User: What is the starting design, and how does it sit on its target?

The target, a DUF222 domain-containing protein from Mycobacteriaceae: MSTTARRPEPIGIDDDFELLEEQIAALKELARLDDVPEGRAYDFGIRWGAALAGRFRRLVHYSCLGVLDEPAERRFQSLCGDLRSVSELIERFDLARPRFTDTPSHPTLR

The 63-residue minibinder: SLFVEIEFGPENQALREALQETVAILEAEAGEDESDDEFWERLYEAYDPVVRRLRRLYRRAHQ

Model: Every structure and outcome here is computed, not measured. Binder F3 through E7 form a strand paired with target R97 through T101. The binder's second helix lies along the target helix running from G39 to Y62, while its first helix touches target I46 and G49.

User: If we introduce L15N, should we expect the binder to improve?

Model: No, expect a large decline. Binder L15 rests against target I46 and G49, and with asparagine no reliable binding pose emerges. A polar amide probably suits this nonpolar patch poorly.

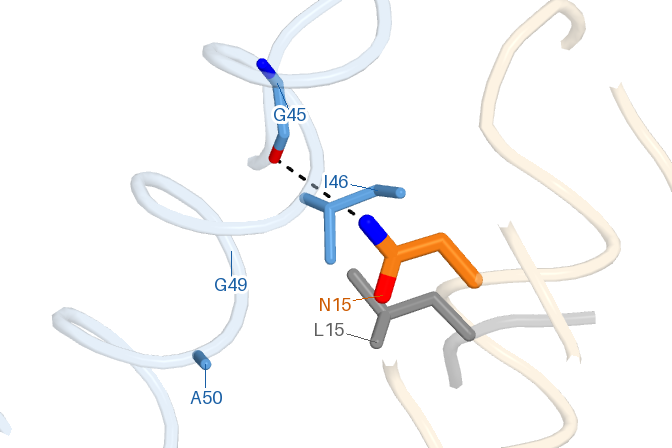
L15N near target I46 and G49, with the old side chain gray, the new one orange and target residues blue. These views use one predicted model apiece and draw its polar contacts as dashes; only those that persist from model to model count as bonds in the text.

User: What is the expected affinity change for F3Y?

Model: None to speak of. Tyrosine keeps the backbone hydrogen bond to target T101 and the contact with P104, trading packing on D102 and T103 for T101. The parent sequence keeps F3.

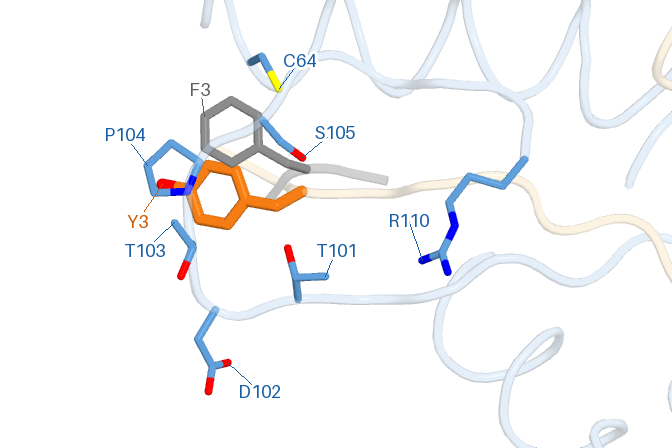
F3Y beside target T101 through P104.

User: Which direction does predicted affinity move with S1N?

Model: It stays put, so S1 remains. Serine only grazes target C64, T101 and D102, and asparagine only T101, so little seems at stake.

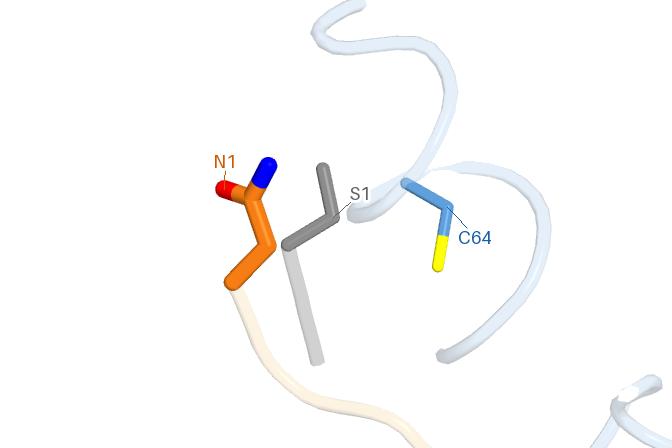
S1N near target C64.

User: Is F3W predicted to bind worse than the parent sequence?

Model: No, it is equivalent and is not kept. Tryptophan loses target D102 but retains T103, P104 and the backbone bond to T101. The strand pairing may matter more than which ring sits here.

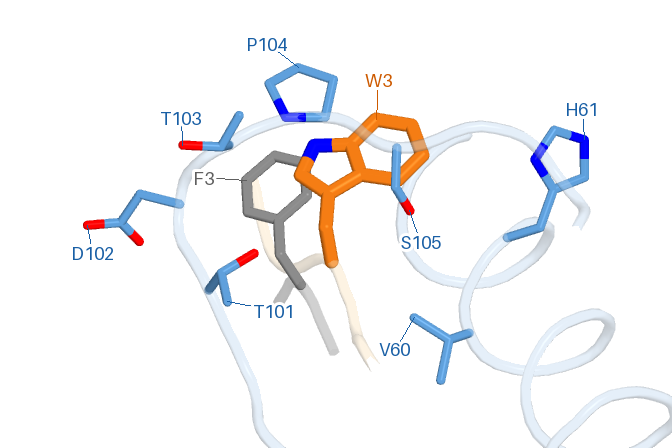
F3W beside target T101, T103 and P104.

User: Should we expect an improvement from Y44F?

Model: Yes, a large one, and it enters the parent sequence. Both rings pack against target G54, R55 and R58, but phenylalanine gives up tyrosine's hydrogen bonds to R58 and the G54 backbone. Perhaps those bonds do not repay the cost of stripping water from the hydroxyl.

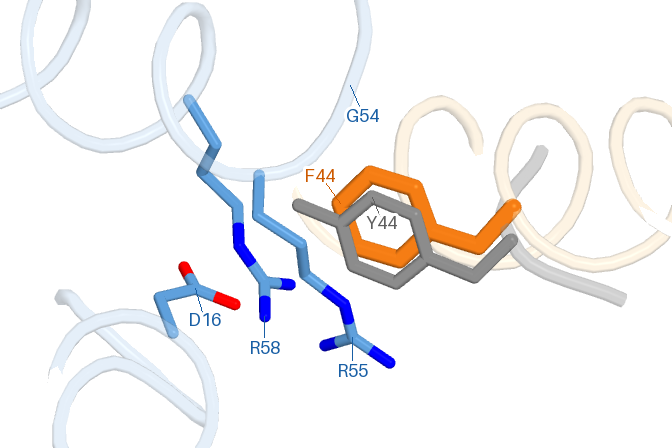
Y44F with target G54, R55 and R58.

User: What affinity change is expected for N12Y?

Model: An increase, so it is carried forward. Asparagine hydrogen-bonds to the backbone of target D94. Tyrosine instead bonds to the A41 backbone and nestles against Y42, G45, I46 and D94. The ring plausibly fills space that the short amide leaves empty.

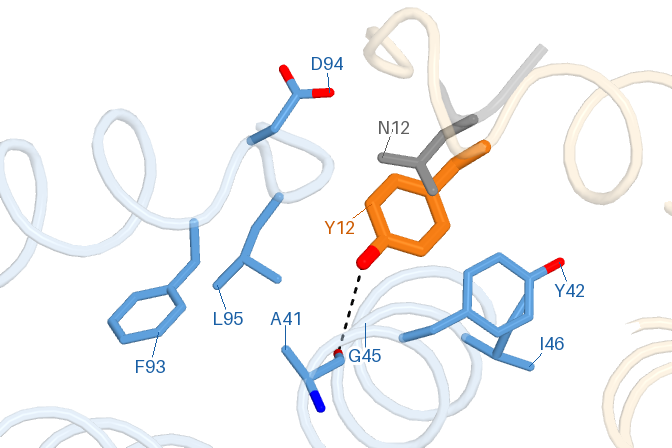
N12Y among target A41, Y42, G45, I46 and D94.

User: Which way does predicted affinity go with V4A+F8L+E11R?

Model: Downward, and the set is dropped. Alanine gives up valine's packing on target R57, V60 and P98 through F100. Leucine keeps target A96 but loses G49. Arginine gains a salt bridge to target E38 and a hydrogen bond to the F93 backbone. Lost packing may outweigh those gains, but this round cannot separate the mutations.

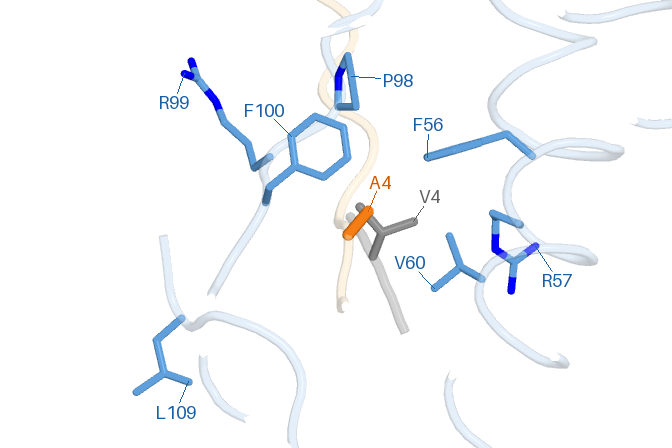
V4A near target V60, P98 and F100.

User: Is W40F expected to bind worse than the parent sequence?

Model: No, about equally, so W40 stays. Phenylalanine covers target R57, R58 and H61 as tryptophan does, suggesting the smaller ring suffices.

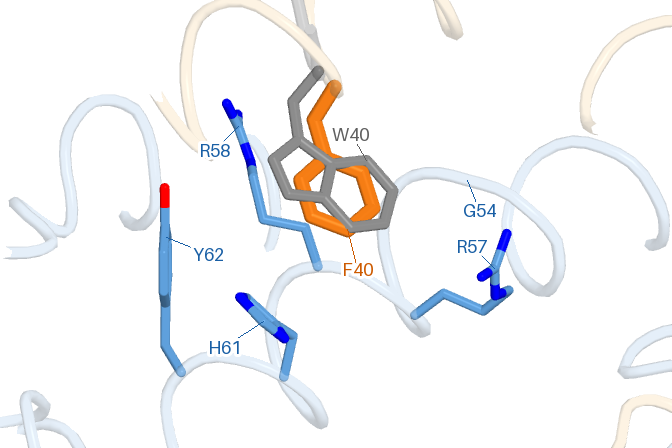
W40F against target R57, R58 and H61.

User: If we introduce V23L+E38A+Y58W, should the binder improve?

Model: Yes, improvement is expected, and all three join the parent sequence. Binder W58 keeps tyrosine's contacts with target G39 and Y42 and adds target E38. Binder L23 brushes target R57 and T108, while binder position 38 makes no lasting contact either way. Binder E5 also gains a salt bridge to target R110. No single mutation can be credited.

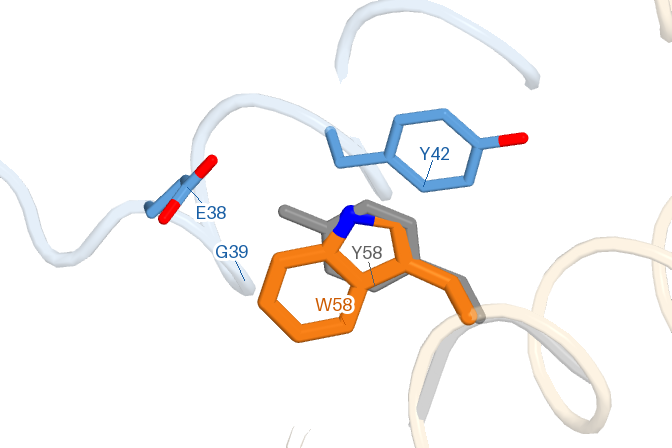
Y58W beside target E38, G39 and Y42.

User: What is the expected affinity change for E32H?

Model: Essentially none, and E32 remains. This loop glutamate just skims target M1, and histidine makes no persistent contact.

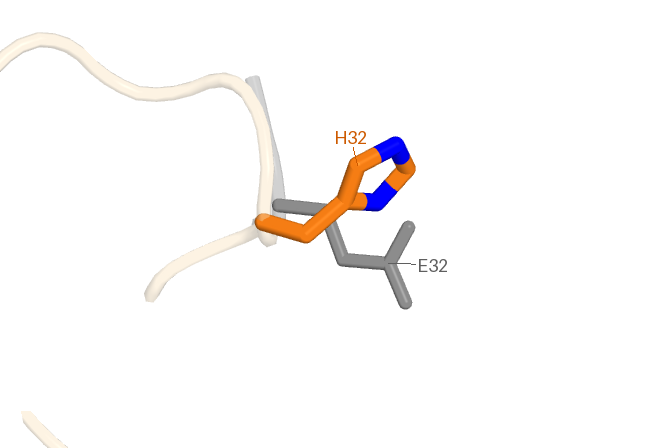
E32H, with no target residue near enough to draw.

User: Where does predicted affinity move with F8G?

Model: Sharply downward, so F8 stays. In the current parent sequence it packs against target G49, A96, L109 and R110, with a backbone hydrogen bond to R110. Glycine holds none of these, and binder E5 loses its R110 salt bridge. The ring seems to help gather the target's tail against the interface.

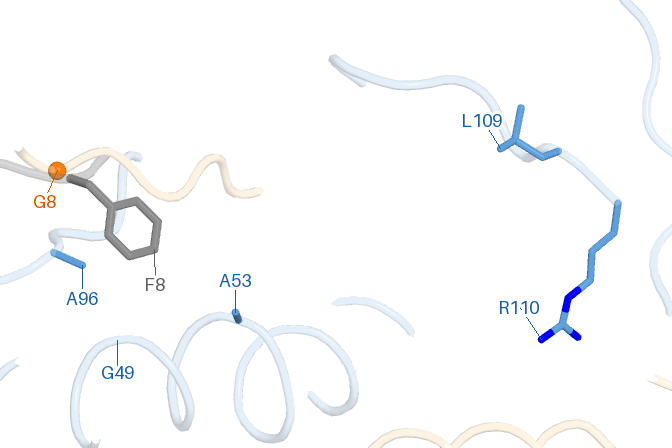
F8G among target G49, A96, L109 and R110.

User: Is E5M a worse binder than the parent sequence in the predictions?

Model: No, it is equivalent and is set aside. Methionine loses the salt bridge to target R110, keeps the backbone bond to R99, and adds packing on R99 and T108. The extra packing may compensate, or the charge may matter little.

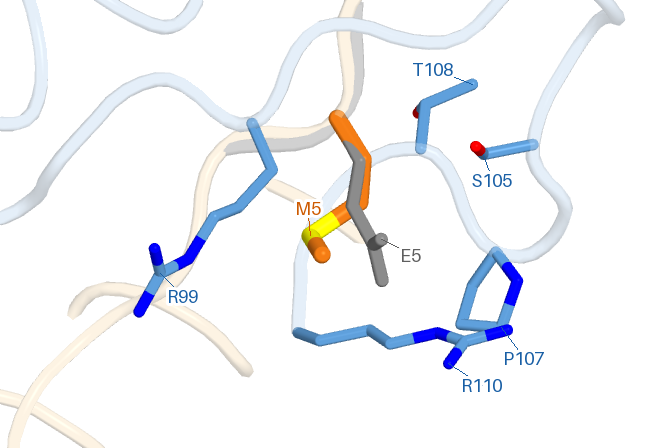
E5M near target R99, S105, T108 and R110.

User: Should we expect W40Q to improve the binder?

Model: No, expect a decline, so W40 is retained. Glutamine keeps target R58 but loses R57 and H61. It probably lacks the flat face that lets a ring lie against arginine and histidine side chains.

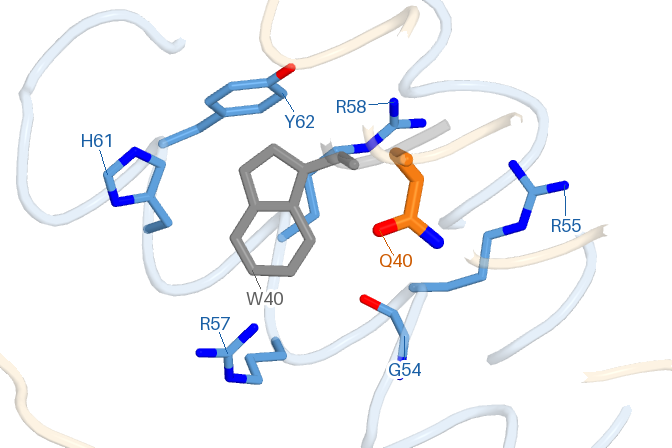
W40Q with target R57, R58 and H61.

User: What affinity change is expected for F8L alone?

Model: A large decrease, and F8 stays. Leucine holds target A96 but loses G49, L109 and R110. Hydrophobicity alone appears insufficient without the ring's reach. This mutation may also have contributed to the decline with V4A+F8L+E11R.

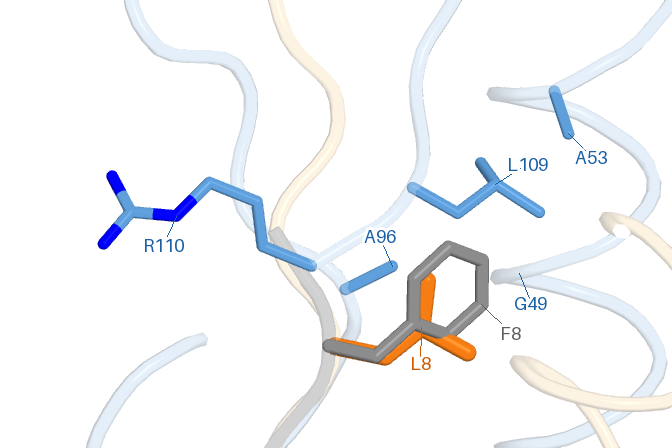
F8L among target G49, A96, L109 and R110.

User: Which direction does modelled affinity take with W40T?

Model: Downward, so it is discarded. Threonine touches target R58 and L109 but, like glutamine, loses R57 and H61. That again suggests a need for an aromatic face.

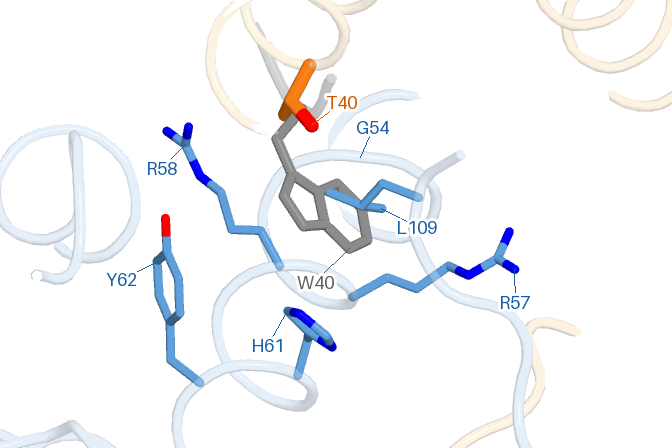
W40T near target R57, R58, H61 and L109.

User: Is L43T predicted to bind worse than the parent sequence?

Model: No, about the same, and L43 remains. Leucine has only glancing contact with target A53 and R57, so threonine's loss of it apparently costs little.

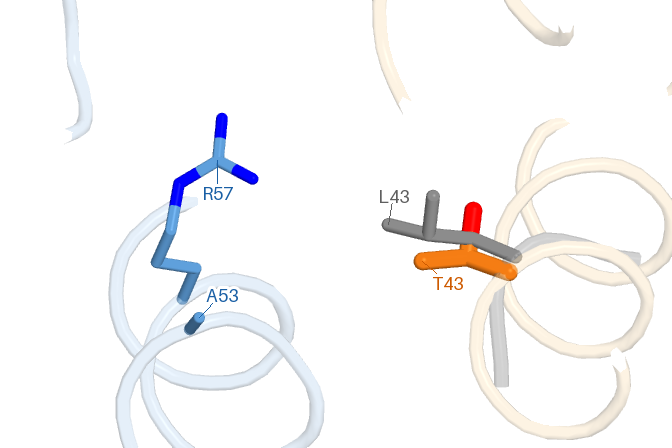
L43T near target A53 and R57.

User: If we introduce I6F, should we expect improvement?

Model: No, expect no meaningful change, so I6 stays. Phenylalanine keeps target L52, R57 and P98 and adds A53 and F56, but loses L109 and the backbone bonds to T108 and R110. Gains on the helix may offset losses on the tail.

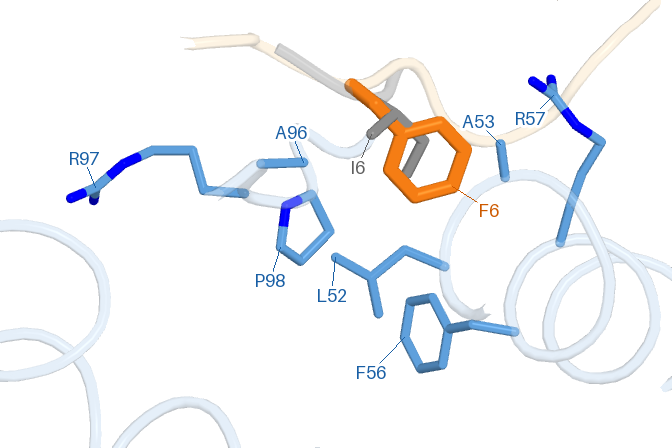
I6F among target L52, A53, F56, R57 and P98.

User: Which design comes out best overall?

Model: The one carrying N12Y+V23L+E38A+Y44F+Y58W. It is predicted to bind far better than the start, with a confidently modelled interface.

Its sequence: SLFVEIEFGPEYQALREALQETLAILEAEAGEDESDDAFWERLFEAYDPVVRRLRRLWRRAHQ

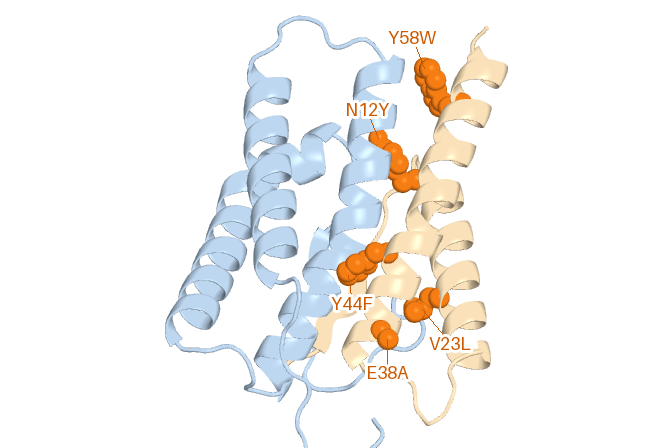
The final complex, with the target pale blue, the binder pale orange and changed side chains as orange spheres.

User: What does this target want from a binder?

Model: The predictions favor a strand paired with target R97 through T101, surrounded by aromatic and nonpolar packing. On the binder, they favor F8 reaching target G49, A96 and the tail, Y12 against target Y42 through I46, and nonpolar L15 on target I46 and G49. Binder position 40 suits tryptophan or phenylalanine against target R57, R58 and H61, and position 44 suits phenylalanine beside target G54. Binder V4 and W58 also pack at the interface, though neither is tested alone.

Binder positions 1, 3, 5, 6, 32 and 43 tolerate the mutations tried. The predictions argue against shrinking F8, putting small or flexible polar residues at 15 or 40, and restoring the hydroxyl at 44, despite the hydrogen bonds it offers.